Designing a minibinder against a phage Holliday junction resolvase

The target was the Holliday junction resolvase of an uncultured Caudovirales phage.

Target sequence: MPKKINSRAKGCRGERLWRDVLREEGFTARRGQQYAGGTDSPDVLCEDLNLHMEVKCVESLNLTNATEQATRDSAGKPWIVAHKKNRTPWLVTMNADTFFKLLREGMDGLK

Starting binder sequence: MTLELVTIDGERRRLIFRFRDDDGRDYVANVAIDSDEDVNAVALAVARRMSRRNLDAVRRFLASR

Computed backbone of the complex, before any changes:
Amino acid sequence: MPKKINSRAKGCRGERLWRDVLREEGFTARRGQQYAGGTDSPDVLCEDLNLHMEVKCVESLNLTNATEQATRDSAGKPWIVAHKKNRTPWLVTMNADTFFKLLREGMDGLK
Amino acid sequence: MTLELVTIDGERRRLIFRFRDDDGRDYVANVAIDSDEDVNAVALAVARRMSRRNLDAVRRFLASR
């Protein structure tokens, strides 16, 4: 049976899951400072990448709202939205320009 | 029509391309990726399945890279 959880607790679990995905891939990652008053803090910080990361673990994602939030909070840095529903794979959404830069330049496309 | 967002589904090995036309409508195309060769060929293949206007928009985007 699925567990009933509030949206705040589900968000925290999503951030921990994404952090662990990054760590398993060999990156240095930690959760951001969500309640410290900084509006530019990403949900997950990855020291190895110049990449602002927003995390959404929700059953119904408004992708327009999520990508607009990522645009605002990234302050000009390249960004991603890592998102999933329960019992489904992680998806990563980014600007098309960022996607092609990564394919052509690898991690240098994030500099 | 403009290619705006790409969603990567790594576990299913798919790319999801999201386009917006001049009327503000969204279009989505899913493409299976079995190799990391020619990203341009993948993007063009997606655009061809949608419409000539969509294909022209994707071609212009890719040419600007």
């Amino acid at each position: 049976m699925p567990k009933k959880i509030n949206s705040r607790a589900k968000g925290c679990r999503g951030e921990r899951l994404w952090r662990d995905v990054l760590r398993e891939e060999g990156f240095t990652a930690r959760r951001g400072q969500q309640y410290a008053g900084g509006t530019d803090s990403p949900d997950v910080l990855c020291e190895d990448l110049n990449l602002h990361m927003e995390v959404k673990c929700v059953e119904s994602l408004n992708l327009t709202n999520a990508t607009e939030q990522a645009t605002r909070d990234s302050a000009g840095k390249p960004w991603i939205v890592a998102h999933k529903k329960n019992r489904t794979p992680w998806l990563v959404t980014m600007n098309a320009d960022t996607f092609f830069k990564l394919l052509r330049e690898g991690m240098d496309g994030l500099k | 029509m403009t290619l705006e967002l790409v969603t990567i589904d790594g576990e299913r090995r798919r790319l999801i391309f999201r386009f917006r036309d001049d009327d503000g409508r969204d279009y989505v195309a899913n493409v299976a990726i079995d190799s990391d060769e020619d990203v341009n060929a993948v993007a063009l293949a997606v655009a061809r399945r949608m419409s000539r206007r969509n294909l022209d928009a994707v071609r212009r985007f890719l040419a600007s890279r």

Every structure and binding effect described here was predicted by computer rather than measured.

1. The first trial changed the binder by Thr7Tyr/Asp9Phe/Val39Asn. In its first strand, Thr7 and Asp9 lay against target Leu91, and Thr7 hydrogen-bonded to target Thr93. Val39, in the first helix, grazed target Leu103. So here was the deal with this variant: it was predicted to bind far worse than the starting design, which remained the current lead. No reliable bound structure emerged. Two aromatic rings may have crowded the strand, though the three changes could not be separated.

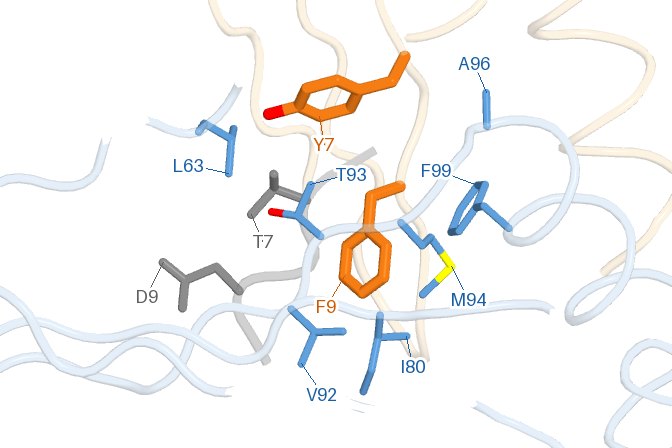
Thr7Tyr and Asp9Phe overlaid on the earlier pose near target Val92, Thr93 and Met94, with old side chains gray, new ones orange and target residues blue. Only one of the repeated predictions is pictured each time, with dashes for its possible hydrogen bonds; the text goes by what most predictions agree on, which may be fewer bonds.

2. Next came Leu3Phe/Glu4Arg/Val6Ala, all in the first strand. Leu3 touched target Ala96 and Phe100. Glu4 and Val6 made backbone hydrogen bonds to target Ala96 and Met94 respectively, and Val6 also nestled against target Ala96 and Phe99. The variant bound far worse in the prediction and was dropped. Its position on the target was uncertain. Enlarging one hydrophobic side chain while shrinking another may have spoiled the fit that supported those backbone bonds.

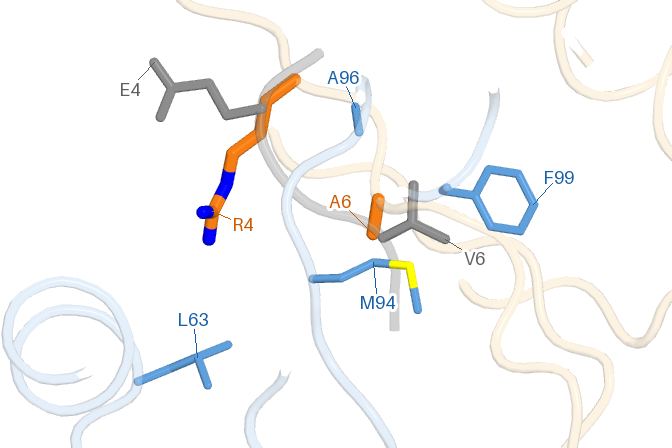
Val6Ala and Glu4Arg overlaid on the earlier pose near target Met94, Ala96 and Phe99.

3. This trial made Glu4Met/Arg18Tyr/Leu44Asn/Ala45Pro. Glu4 had its backbone bond to target Ala96, and Arg18, in the second strand, rested on target Leu63. Leu44 and Ala45, where a loop entered the second helix, had no lasting target contact. Predicted affinity stood above that of the current lead, and all four changes were carried forward. Met4 and Tyr18 kept the old contacts, and the other two positions gained none. A ring may suit leucine better than a charged side chain does, and proline often fits the start of a helix, but the contacts alone did not explain the gain.

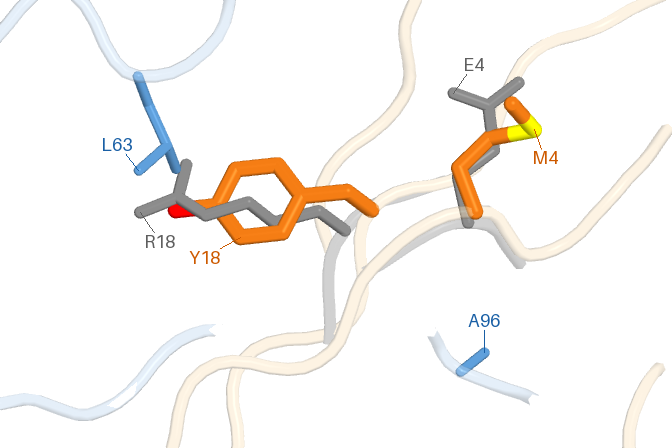
Glu4Met and Arg18Tyr with target Ala96 and Leu63.

4. Then came Leu5Lys/Asn54Asp. Leu5, in the first strand, sat against target Thr67 and Thr93. Asn54, in the second helix, touched target Phe100 and hydrogen-bonded to target Arg104. The pair severely compromised predicted affinity and was not kept. The complex could not be modelled with confidence. Both changes put charge at a packed surface, where shedding water is costly, and either could have been responsible.

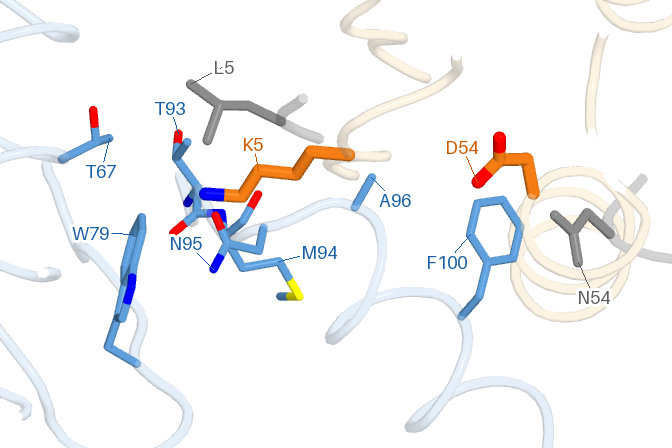
Leu5Lys and Asn54Asp overlaid on the earlier pose near target Thr67, Thr93 and Phe100.

5. Leu5Thr/Val6Trp/Val58Leu/Phe61Ile involved both strand and helix. Leu5 touched target Thr67 and Thr93, while Val6 bonded to the backbone of target Met94 and touched target Ala96 and Phe99. In the second helix, Val58 met target Phe100 and Phe61 met target Leu103. The changes yielded a binder expected to grip far less firmly than the current lead, so they were discarded. No dependable binding mode was found. Tryptophan may have been too bulky for valine's place, although three other contacts were altered with it.

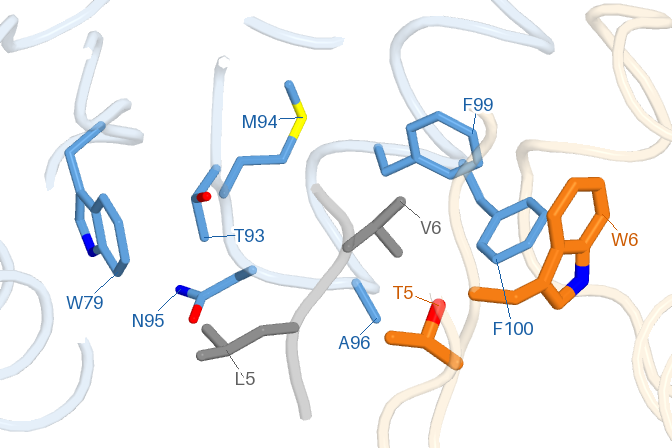
Leu5Thr and Val6Trp overlaid on the earlier pose near target Thr93, Met94, Ala96 and Phe99.

6. The next changes were Tyr27His/Ala32Ser/Ala57Lys. Tyr27 and Ala32, in the third strand, made no consistent target contact, and Ala57, in the second helix, only brushed target Leu103. In the model, the set seemed to enhance affinity, and it became the current lead. Lys57 lay along target Leu103 and hydrogen-bonded to its backbone, while His27 and Ser32 stayed out of contact. Binder Arg49 gained a salt bridge to target Asp97 and a contact with target Phe100. Binder Asn54 traded its bond to target Arg104 for contact with target Leu103, and binder Arg53 no longer sat beside that like-charged arginine. Lysine's reach and the relief of repulsion were plausible contributors, but no change was tested alone.

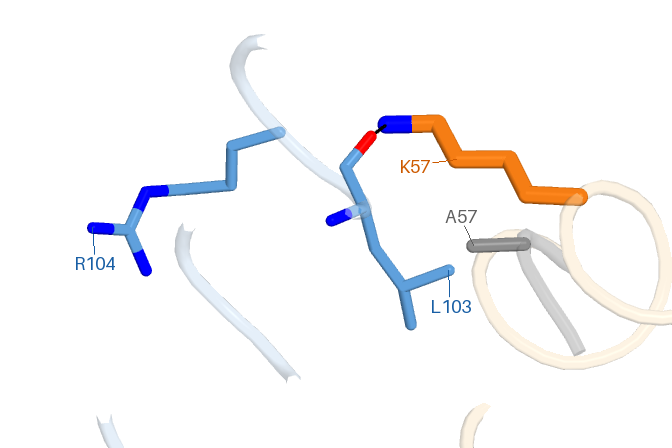
Ala57Lys with target Leu103 and Arg104, the old binder overlaid on the new pose.

7. Leu3Val/Leu15Glu/Lys57Thr/Phe61His followed. Leu3 touched target Ala96 and Phe100, and Leu15, in the second strand, touched target Phe99. Lys57 held target Leu103, while Phe61 now had no regular partner. Here was the deal with this variant: its predicted binding was far worse, and the current lead stayed. It settled into no convincing complex. Shorter side chains at 3 and 57, together with a charge beside target Phe99, probably left the hydrophobic surface poorly covered.

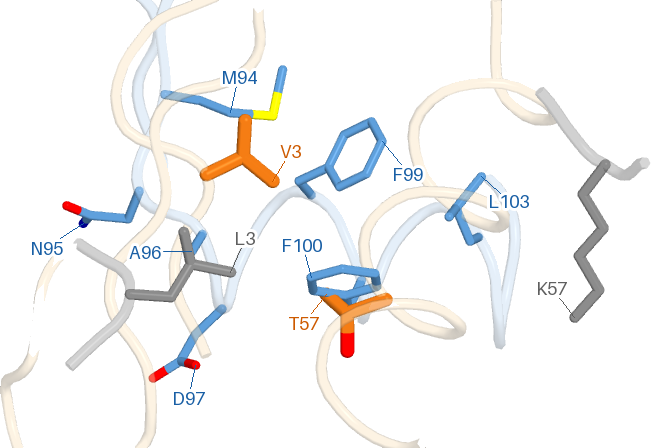
Leu3Val and Lys57Thr overlaid on the earlier pose near target Ala96, Phe100 and Leu103.

8. This trial made Met4Phe/Val6Ala/Phe61Leu/Arg65Tyr. Met4 and Val6 bonded to the backbones of target Ala96 and Met94, and Val6 also touched target Ala96 and Phe99. Phe61 had no stable contact, and the terminal Arg65 formed a salt bridge with target Glu25. The variant was computed to bind far worse and was set aside. Both backbone bonds survived, but Ala6 no longer reached target Ala96, the salt bridge vanished, and binder Lys57 let go of target Leu103. Binder Thr7 and Phe17 picked up contacts with target Thr93 and Phe99 respectively. Strand pairing apparently needed the support of the surrounding side chains.

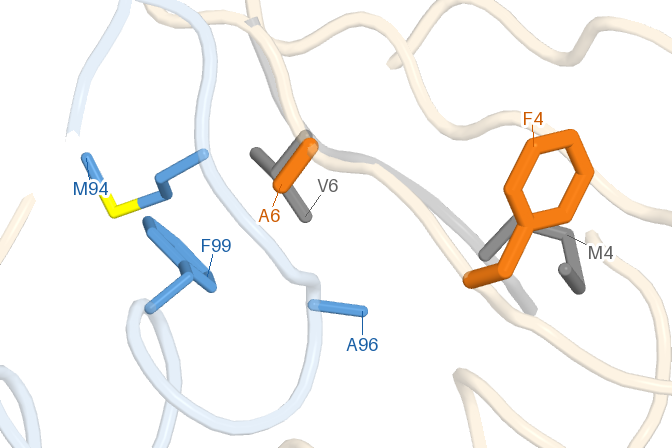
Val6Ala and Met4Phe with target Met94, Ala96 and Phe99.

9. Next was Glu11Arg/Leu15Lys. Glu11, in the loop after the first strand, leaned on target Pro89, and Leu15 on target Phe99. Predicted affinity stood far below that of the current lead, which was retained. The variant could not be placed reliably. As in trial 7, a charge at 15 may have sat badly beside the phenylalanine, but reversing the loop's charge could also have mattered.

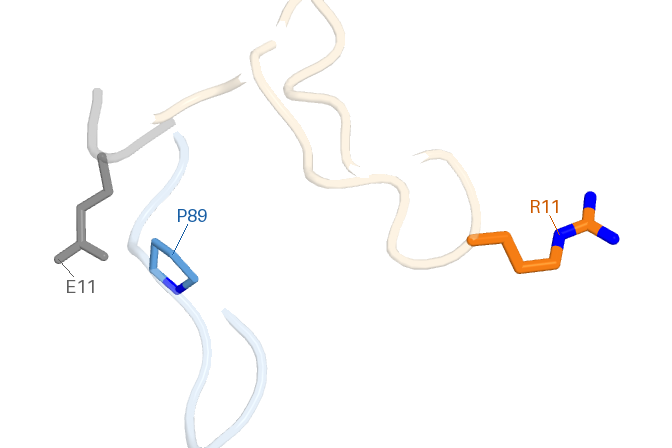
Glu11Arg overlaid on the earlier pose beside target Pro89.

10. Then came Leu5Phe/Asn54Thr/Phe61Val. Leu5 touched target Thr67 and Thr93, Asn54 touched target Phe100 and Leu103, and Phe61 had no persistent contact. The changes greatly compromised computed affinity and were rejected. The bound arrangement was unresolved. A rigid ring may not fit where leucine did, and threonine and valine, both branched near the backbone, tend to weaken helices.

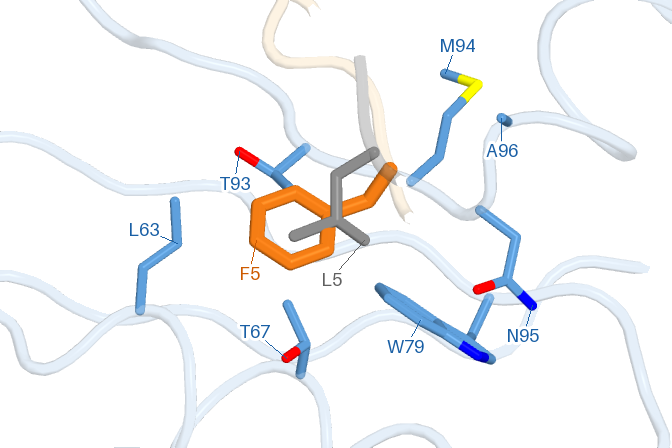
Leu5Phe with target Thr67, Trp79 and Thr93.

11. Glu11Ile/Arg12Trp changed two loop neighbors. Glu11 touched target Pro89, and Arg12 had no lasting target contact. The pair yielded a binder predicted to grip far less firmly, and the current lead was unchanged. No trustworthy complex was obtained, so there were no contacts to explain the loss. Two hydrophobic residues may have disturbed a turn better suited to polar ones.

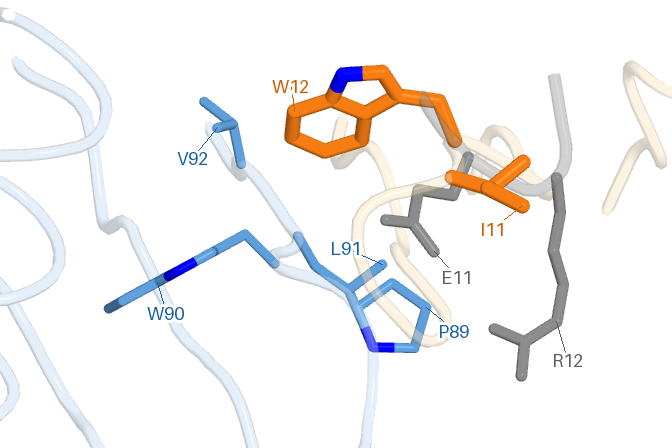
Glu11Ile and Arg12Trp overlaid on the earlier pose near target Pro89, Trp90 and Leu91.

12. This trial made Leu15Met/Arg49Lys. Leu15 touched target Phe99, while Arg49, in the second helix, formed a salt bridge with target Asp97 and lay against target Phe100. The pair seemed to diminish predicted affinity and was not adopted. Met15 still reached target Phe99, but Lys49 kept neither of arginine's contacts. That suggested the loss lay at 49, since lysine has the same charge but lacks the flat guanidinium group that can both bridge a carboxylate and rest on a ring.

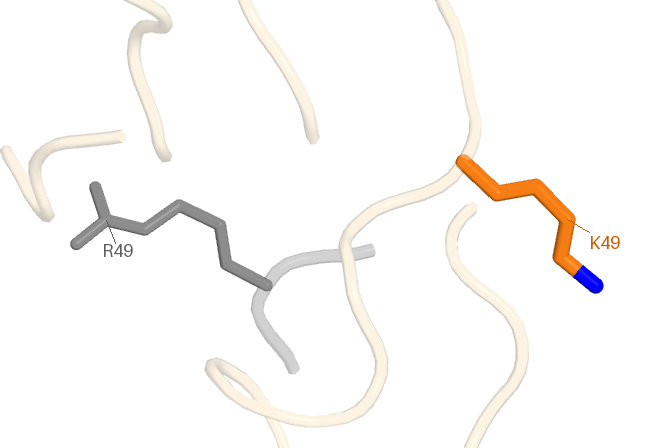
Arg49Lys, with the old binder overlaid on the new pose.

13. Asp9Tyr/Arg65Glu came next. Asp9 touched target Leu91, and Arg65 paired with target Glu25. So here was the deal: the variant was expected to bind far worse, and neither change was kept. Its docking was uncertain. Glu65 would have turned an attraction into a repulsion, and a ring at 9 may have been too large, as suspected in trial 1.

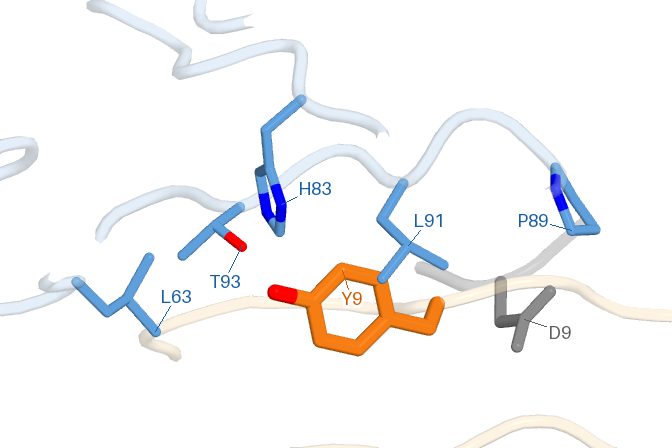
Asp9Tyr overlaid on the earlier pose near target His83, Pro89 and Leu91.

14. Val46Glu/Asn54Arg altered the second helix. Val46 had no regular target contact, and Asn54 touched target Phe100 and Leu103. The variant was predicted to bind far better and became the current lead. Glu46 made no lasting contact, while Arg54 lay against target Phe100. Binder Lys57 also reached that ring, and binder Val58 gained contacts with target Phe99 and Phe100. Meanwhile, binder Leu15 left target Phe99, and binder Arg49 lost both its partners. The helix seemed to have reseated on the two phenylalanines, perhaps because arginine packs well against aromatic rings. Glu46 may also have helped, since negative charge stabilizes the start of a helix.

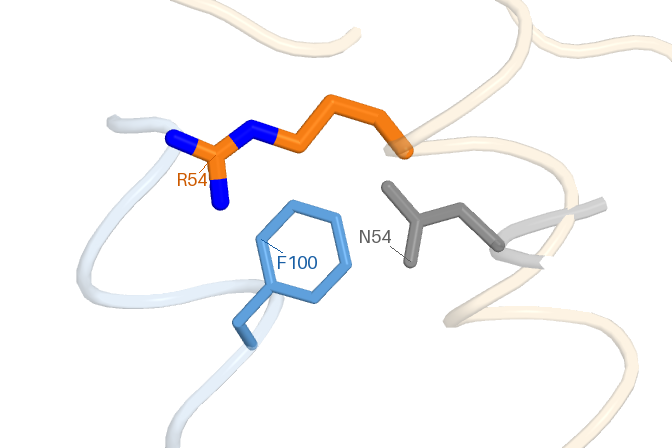
Asn54Arg with target Phe100, the old binder overlaid on the new pose.

15. Then came Leu5Ala/Arg54His/Lys57Arg. Leu5 touched target Thr67 and Thr93, and both Arg54 and Lys57 rested on target Phe100. Computed affinity stood below that of the current lead, which stayed in place. Ala5 only skimmed target residues Thr93 through Ala96, His54 touched target Phe99 and Phe100, and Arg57 shifted to target Leu103. Binder Leu3 and Phe61 gained contacts, but binder Val6, Ile8 and Val58 lost theirs with target Ala96, Phe99 and Phe100 respectively. Alanine may have left a gap that loosened the strand, though the helix changes could have shared in the loss.

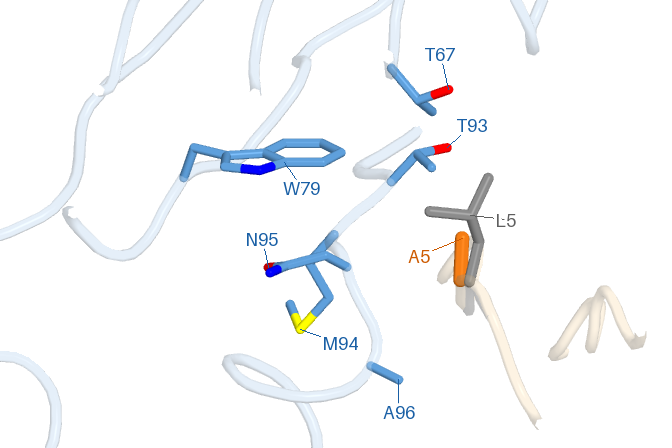
Leu5Ala with target Thr67 and Thr93 through Ala96.

16. This trial made Met4Gln/Asp9Ala, near opposite ends of the first strand. Met4 bonded to the backbone of target Ala96, and Asp9 touched target Leu91. The pair sharply compromised predicted affinity and was dropped. No credible bound structure resulted. Glutamine could have made the same backbone bond, so the old contacts offered little explanation, although Asp9 may have helped shape the adjoining turn.

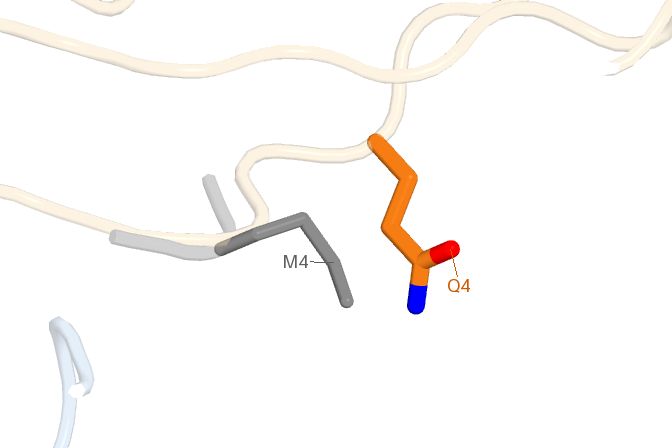
Met4Gln overlaid on the earlier pose.

The best design overall was the one from trial 14, which also carried the changes from trials 3 and 6. It had a confidently modelled interface and was predicted to bind far better than the starting design.

Final binder sequence: MTLMLVTIDGERRRLIFYFRDDDGRDHVANVSIDSDEDVNAVANPEARRMSRRRLDKVRRFLASR

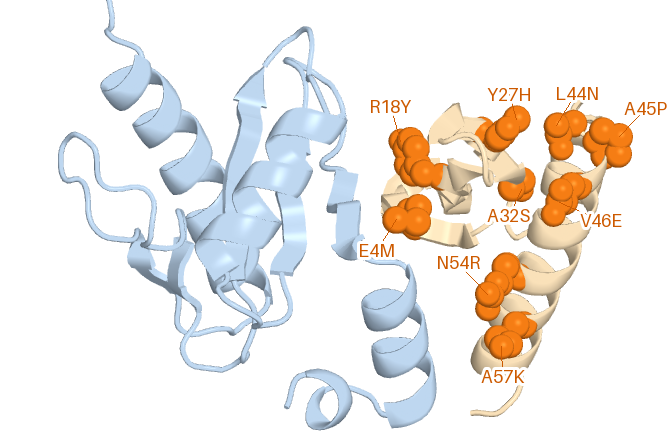
The whole final complex, with the target pale blue, the binder pale orange and side chains that differ from the start as orange spheres.

So what did this target want? The predictions favored a binder strand paired with the target's own, with backbone bonds from binder positions 4, 6 and 8 to target Ala96, Met94 and Val92. Medium-sized aliphatic side chains lined it: Leu3 on target Ala96, Leu5 on target Thr67 and Thr93, Val6 on target Ala96 and Phe99, and Ile8 on target Phe99. Small polar residues, Thr7 and Asp9, covered target Leu91, with Thr7 also bonding to target Thr93. At the margins, binder Glu11 met target Pro89 and binder Tyr18 met target Leu63.

The predictions also favored a helix laid over target Phe99, Phe100 and Leu103, with long basic side chains at binder positions 54 and 57 and hydrophobic ones at 58 and 61. They argued against resizing Leu5 or Val6, putting charge at 5 or 15, shortening Lys57, or replacing Asp9, Glu11 or Arg65. Since every trial combined changes, those cautions rested on groups of changes rather than on any one position tested alone.